# Mutations in a minibinder against a Lactobacillus Smr/MutS family protein

The target is an Smr/MutS family protein from Lactobacillus, possibly a single domain of it.

Target sequence: RQKQQAQRRATSASRSSRARSSLDLRGQRYEEAMVNLDRYFDTILLSGLSTVTIIHGIGTGAIRQGVQQYLKRNKHVKTYSYAPANEGGTGATIVTLK

Starting minibinder sequence: GNDDEELDRIIERRGQALERRFRRYRNRGLRPIARELRELDRELLRQLGLPPPGEEEEEEEEENATPEEVESLFRVFYYWLGKLRRARA

Co-folded model of the target and the binder:
Amino acid sequence: RQKQQAQRRATSASRSSRARSSLDLRGQRYEEAMVNLDRYFDTILLSGLSTVTIIHGIGTGAIRQGVQQYLKRNKHVKTYSYAPANEGGTGATIVTLK
Amino acid sequence: GNDDEELDRIIERRGQALERRFRRYRNRGLRPIARELRELDRELLRQLGLPPPGEEEEEEEEENATPEEVESLFRVFYYWLGKLRRARA
Repeated sequence: RQKQQAQRRATSASRSSRARSSLDLRGQRYEEAMVNLDRYFDTILLSGLSTVTIIHGIGTGAIRQGVQQYLKRNKHVKTYSYAPANEGGTGATIVTLK
Repeated sequence: GNDDEELDRIIERRGQALERRFRRYRNRGLRPIARELRELDRELLRQLGLPPPGEEEEEEEEENATPEEVESLFRVFYYWLGKLRRARA
């Protein structure tokens, strides 16, 4: 009975996780972008995703630098690197979670 | 520590004073409120080890100081203040 409910919840979480495999921060102010990034990580760590993409843009570089500093210090991040050129290049960062 | 708690209290009091000004005079002094609130947000980010925004972002934000933007800055302020307090608890 408990197992059936847990399986149903896990299935629903899986669908929600698929919908949230990328986060787009472009056009946001730096402080708001960092809040959204932090909230995003709280959510995806419960989702079971292993790879996510953070779209930050190039612009002044502030959001890009903030994202990379955040990822460097986040204990749940295994690796991160810029996306391939046809997937956003240096305007996006692909993150592998532990 | 006592120094950390005192700093948090000072930052909170400054933010609350700005919020009282904003609520009382919503159509006046938005640029100074937004500027000072961004400074408080930067201090909170520094305490959490995150880099502050660049100078170019500051110039754009001053040009776009609206009541809605000031509301957003307060949401950001209380988010990071709460995060910092939990990290120190």

All structures and outcomes described here come from computational prediction rather than measurement.

## Step 1: E61G

Against the starting design, the E61G variant is predicted to tie on affinity. Position 61 lies in helix 3 of the binder, where neither glutamate nor glycine makes a steady contact with the target. Removing the side chain therefore appears to cost the interface nothing, and the starting design remains the best so far.

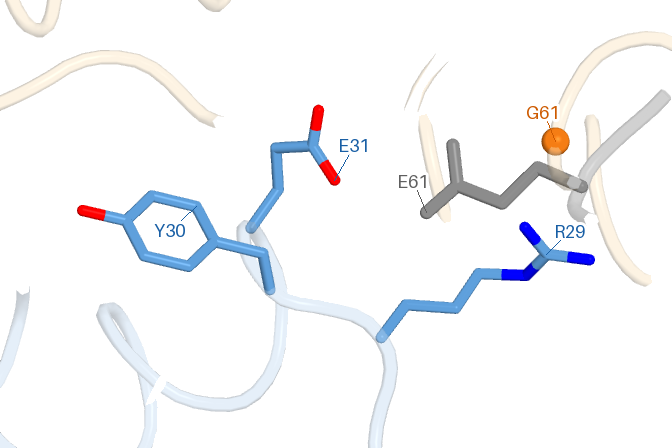
E61G near target R29, Y30 and E31, with the old side chain in gray, the new residue in orange and the target's residues in blue. Throughout, dashed lines are the polar contacts of just the one model drawn; the description keeps to bonds found in a majority of the models.

## Step 2: S72T and Y79R

Assuming the binder acquires S72T and Y79R, the complex is predicted to be far less stable. Both sit in helix 4. S72 only grazes target R29 and E32, whereas Y79 lies against target V35, D38 and R39 and hydrogen-bonds to D38.

The variant cannot be placed reliably on the target. Arginine could in principle pair with target D38, but it gives up the aromatic ring and brings positive charge near target R39. This may explain the loss, although S72T could contribute. Neither mutation is kept.

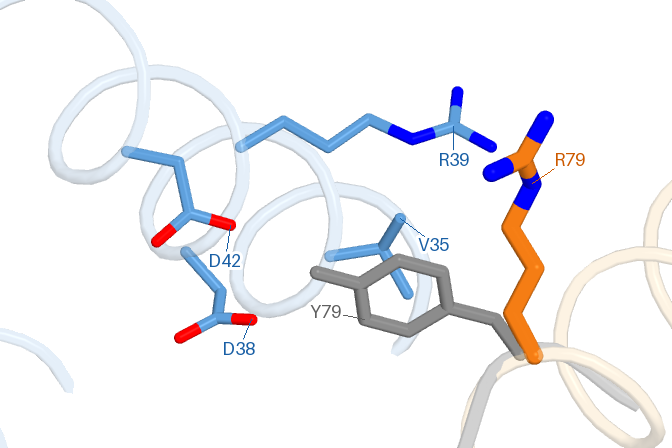
Y79R overlaid on the earlier design's pose, with target V35, D38, R39 and D42.

## Step 3: L45D and E61D

If the binder is given L45D and E61D, it is expected to bind the target far worse. L45, in helix 2, lightly touches target Y30, while binder E61 has no steady partner. No dependable binding mode emerges for the variant. Since position 61 tolerates glycine, suspicion falls on L45D, which replaces a hydrophobic side chain with a charged one that suits helices poorly. The pair is discarded.

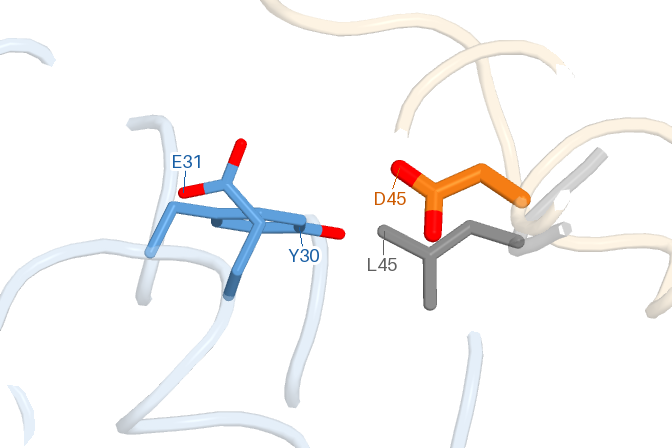
L45D overlaid on the earlier design's pose, beside target Y30 and E31.

## Step 4: L50M and W80H

Against the best design so far, the variant with L50M and W80H loses on predicted affinity. The binder's loop residue L50 rests on target Y70, but methionine contacts target D38 instead. In helix 4, W80 spans target M34, V35 and D38, whereas the smaller, more polar histidine reaches only V35. A new salt bridge between binder R75 and target E32 apparently fails to offset the lost packing. Either mutation could be responsible, and both are dropped.

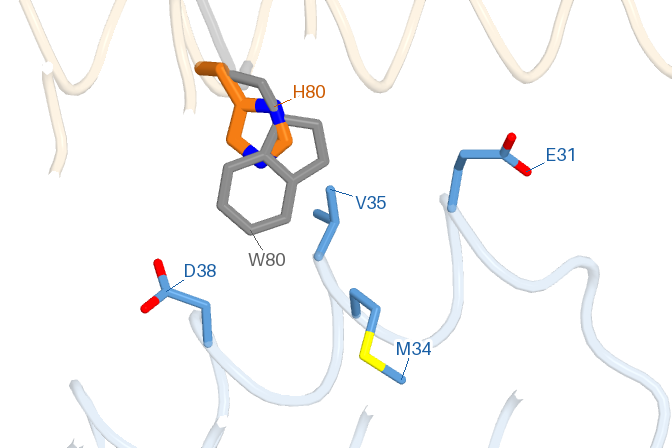
W80H with target E31, M34, V35 and D38.

## Step 5: S72F and L73Q

With S72F and L73Q in the binder, the modelled complex is far less stable. These helix 4 neighbours both brush target R29, and S72 also brushes target E32. The variant's placement is too uncertain to assign new contacts. Phenylalanine may be too bulky for the space serine occupies, or glutamine may remove useful hydrophobic surface. Neither is carried forward.

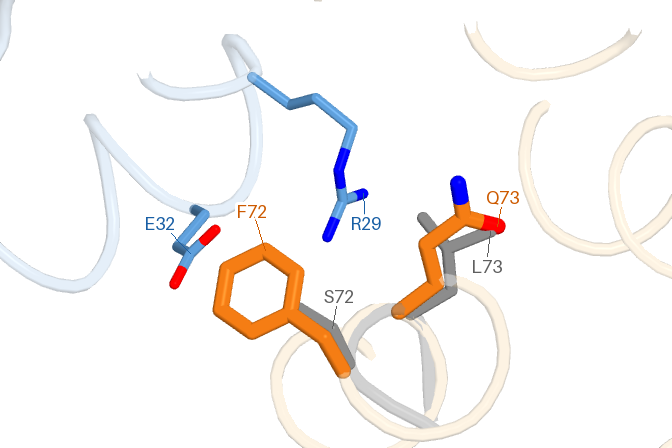
S72F and L73Q overlaid on the earlier design's pose, with target R29 and E32.

## Step 6: V76I and W80F

Given V76I and W80F, the binder is predicted to bind the target worse. V76 contacts target E31 and V35, and W80, one turn along helix 4, shares V35 while also covering target M34 and D38. Both replacements are hydrophobic, yet the variant has no reliable pose. This suggests that shape matters here as well as hydrophobicity, though the two effects cannot be separated. The original residues stay.

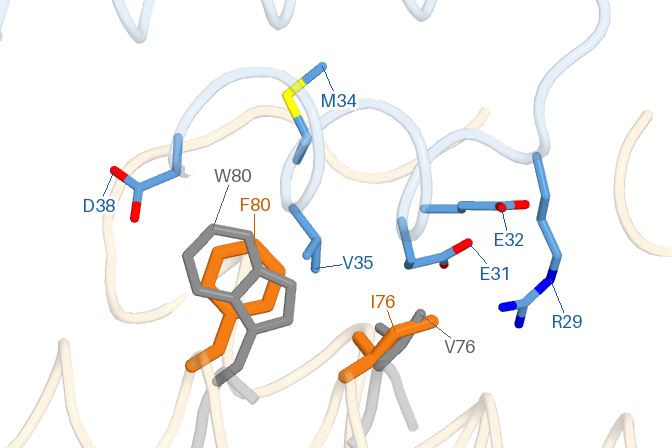
V76I and W80F with target R29, E31, E32, M34, V35 and D38.

## Step 7: G15F and W80F

Compared with the best design so far, the variant with G15F and W80F loses on computed affinity. Position 15, in helix 1, has no steady target contact before or after. Binder F80 retains target M34 and V35 but no longer reaches D38. All three variants with a smaller ring at position 80 fare worse, which points to a need for tryptophan's broad indole, although each carries a second mutation. This pair is also set aside.

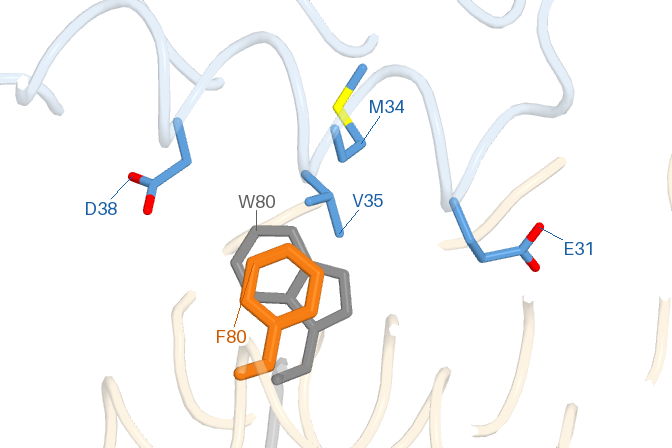
W80F with target E31, M34, V35 and D38.

## Step 8: E61M

Assuming the binder acquires E61M, the complex is expected to be about as stable as before. Unlike glutamate, methionine at this helix 3 position settles against target R29. The extra contact brings no evident benefit, perhaps because ordering a flexible side chain costs about as much as the contact returns. The starting design is retained.

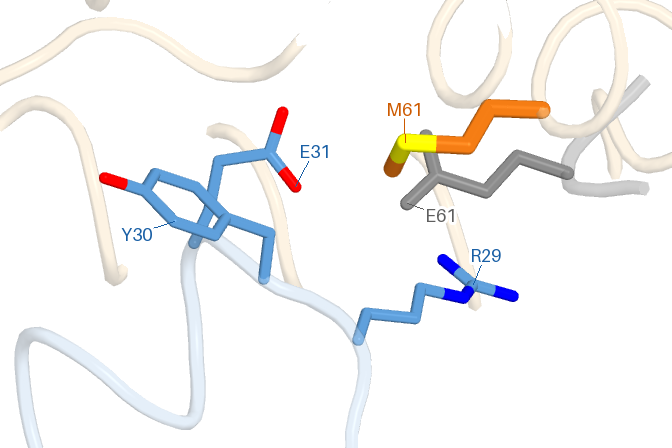
E61M with target R29, Y30 and E31.

## Step 9: P53I and G54P

If the binder is given P53I and G54P, it is predicted to bind the target far better. In the original loop, P53 rests on target Y30 and G54 has no steady contact. Now P54 takes over Y30, while I53 lies against target E31.

Proline rings pack well on aromatic side chains, and isoleucine can cover the nonpolar stem of a glutamate. Replacing glycine may also stiffen the loop and lower the cost of ordering it. The credit belongs to the pair, and this variant becomes the best design so far.

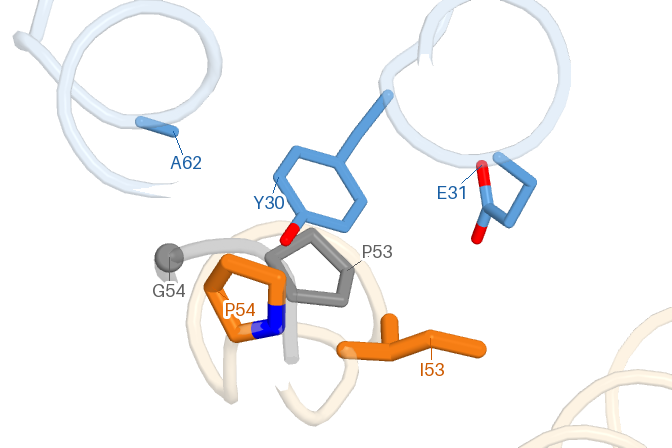
P53I and G54P with target Y30, E31 and A62.

## Step 10: E57I and S72N

Against this new best design, the variant with E57I and S72N loses heavily on predicted affinity. The binder's loop residue E57 has no steady target contact, and S72 just reaches target E32. The variant cannot be positioned with confidence. Threonine, phenylalanine and asparagine at position 72 all accompany large losses, consistent with a site that has room only for a small residue, but none is tested alone. Both mutations are discarded.

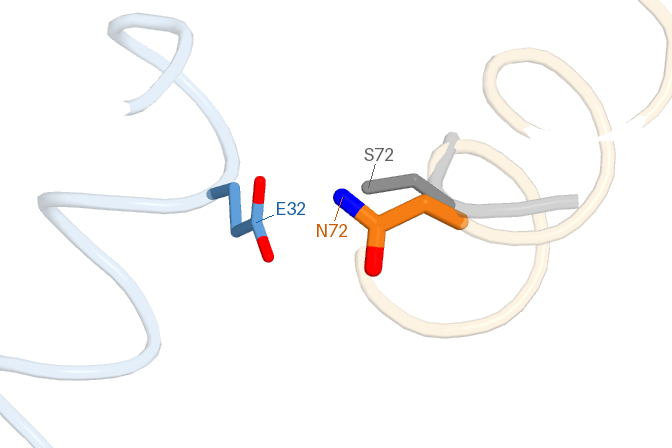
S72N overlaid on the earlier design's pose, beside target E32.

## Step 11: P67V

Once the binder acquires P67V, the complex is predicted to be more stable. Neither proline nor valine at this position, early in helix 4, steadily contacts the target. The gains appear elsewhere: binder P51 now packs against target R73, and binder V76 against target E32. The effect is presumably indirect, perhaps through a small change in how the helix sits. P67V joins P53I and G54P in the best design so far.

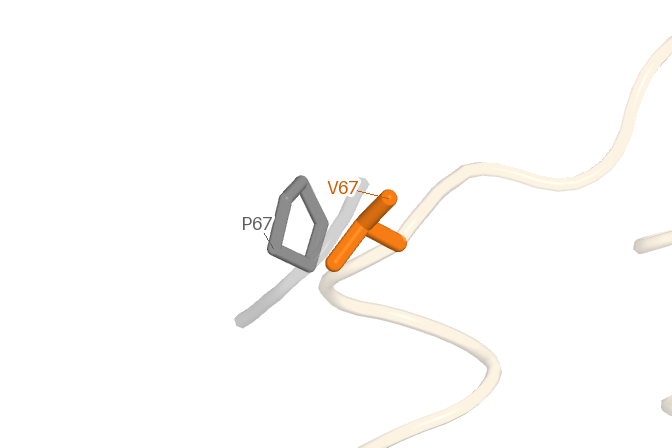
P67V, with no target residue near enough to be drawn.

## Step 12: E69D

Against the best design so far, the E69D variant loses by a wide margin on predicted affinity. E69, in helix 4, lies along target R29, which aspartate scarcely reaches. The binder also shifts, losing the backbone hydrogen bond from its L50 to target R73 and the packing of its P51 against target Y70 and R73. Because aspartate keeps the charge but is one methylene shorter, reach seems to be what is missing. E69 is retained.

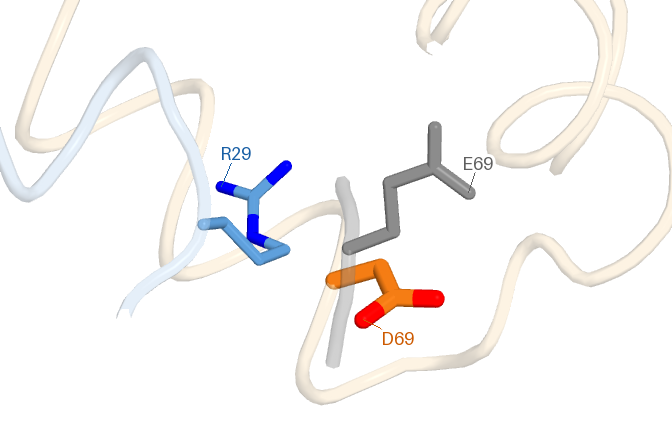
E69D beside target R29.

## Step 13: P52V and Y78N

Assuming the binder acquires P52V and Y78N, the complex is expected to be far less stable. The loop residue P52 grazes target Y30 and R73, and valine keeps only the light contact with Y30. Position 78, in helix 4, has no steady target contact in either form.

Target R73 exchanges its backbone hydrogen bond with binder L50 for one with G49 and loses contact with binder P51. Binder S72 also stops packing against target E32. Proline may hold the loop in a useful shape, though Y78N could share the blame. Neither mutation is kept.

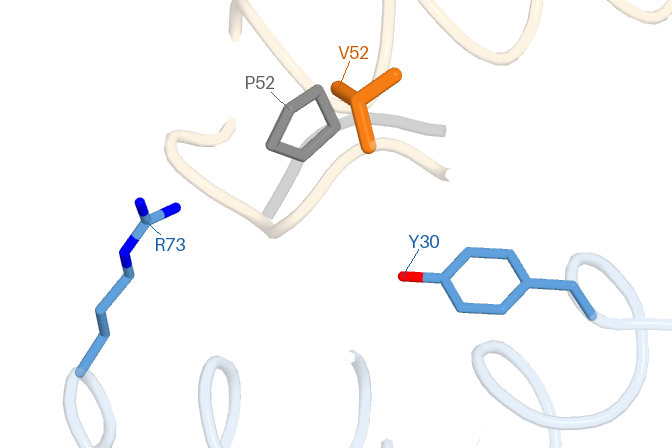
P52V with target Y30 and R73.

## Step 14: I10E and E69D

If the binder is given I10E and E69D, it is predicted to bind far worse. I10, in helix 1, has no steady target contact, while E69 leans on target R29. The variant yields no trustworthy pose. E69D alone already produces a large loss and could account for this one, although a charge at position 10 might also disturb the binder's fold. The pair is dropped.

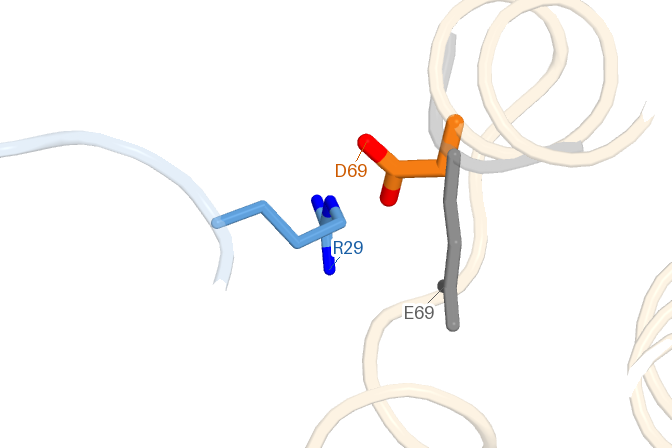
E69D overlaid on the earlier design's pose, beside target R29.

## Step 15: I11L and P52V

I11L and P52V together are predicted to make the binder bind the target far worse. Position 11, in helix 1, makes no steady contact before or after, and V52 again grazes target Y30 but not R73. The hydrogen bond to target R73 once more moves from binder L50 to G49. Binder P51 leaves target Y70 and R73, gaining contact with target G66 and a backbone hydrogen bond to target Y30.

A similar rearrangement with two different partner mutations implicates P52V, and suggests that the proline matters by positioning its neighbours. The best design so far is unchanged.

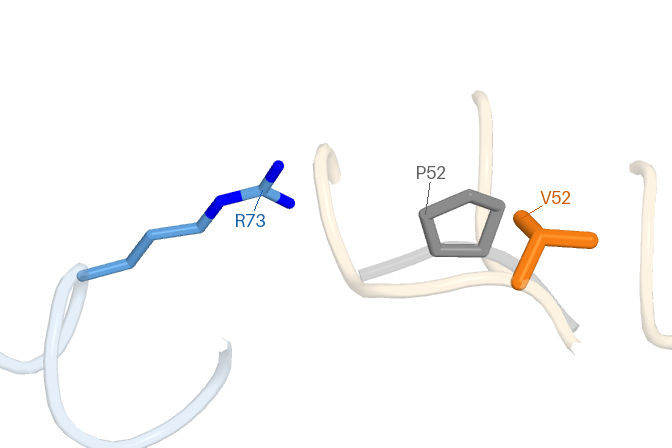
P52V beside target R73.

## Step 16: R75A

Against the best design so far, the R75A variant loses heavily on computed affinity. R75, in helix 4, forms a salt bridge with target E32. Alanine has neither the charge nor the length to do so, and the variant has no reliable placement on the target. Since this mutation is made alone, the missing salt bridge is the likeliest cause. R75 stays.

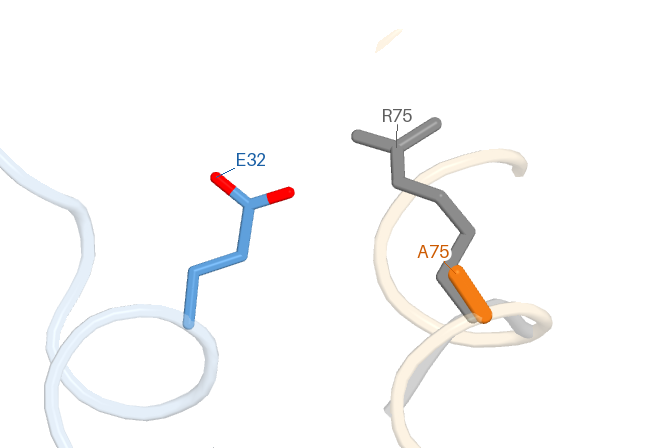
R75A overlaid on the earlier design's pose, beside target E32.

## The design with P53I, G54P and P67V

The best design overall is that of step 11, which carries P53I, G54P and P67V. It is predicted to bind far better than the starting design, and its interface is modelled with confidence.

Final sequence: GNDDEELDRIIERRGQALERRFRRYRNRGLRPIARELRELDRELLRQLGLPPIPEEEEEEEEENATVEEVESLFRVFYYWLGKLRRARA

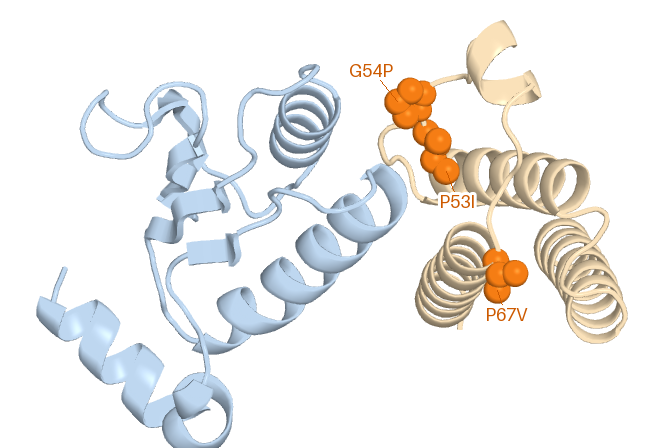
The whole final complex, with the target in pale blue, the binder in pale orange and the side chains that differ from the start as orange spheres.

## What the target wants from a binder

The predictions favor a binder helix with hydrophobic and aromatic side chains gathered around target V35. Binder V76 also covers target E31 and E32, W80 extends to target M34 and D38, and Y79 lies against target R39 while hydrogen-bonding to D38. Binder L73 adds packing against target E31. Around this patch, long basic side chains meet the target's acidic ones: binder R38 pairs with target E31, R75 with target E32, and K83 with target D38 and D42. Of these three, only R75 is tested by mutation. Binder position 72 appears to suit a small serine, which hydrogen-bonds to target E32, and position 69 a glutamate long enough to reach target R29.

The predictions also favor a proline-rich binder loop. L50 and P51 engage target Y70 and R73, P52 seems to hold them in place, and I53 and P54 cover target E31 and Y30, respectively. Away from direct contact, valine is preferred to proline at binder position 67, while glycine or methionine at position 61 makes little difference.

The clearest changes to avoid in the binder are shortening E69 and truncating R75, followed by replacing P52. Smaller rings at 80, larger residues at 72, arginine at 79 and aspartate at 45 also accompany weaker predicted binding, though that evidence comes only from paired mutations.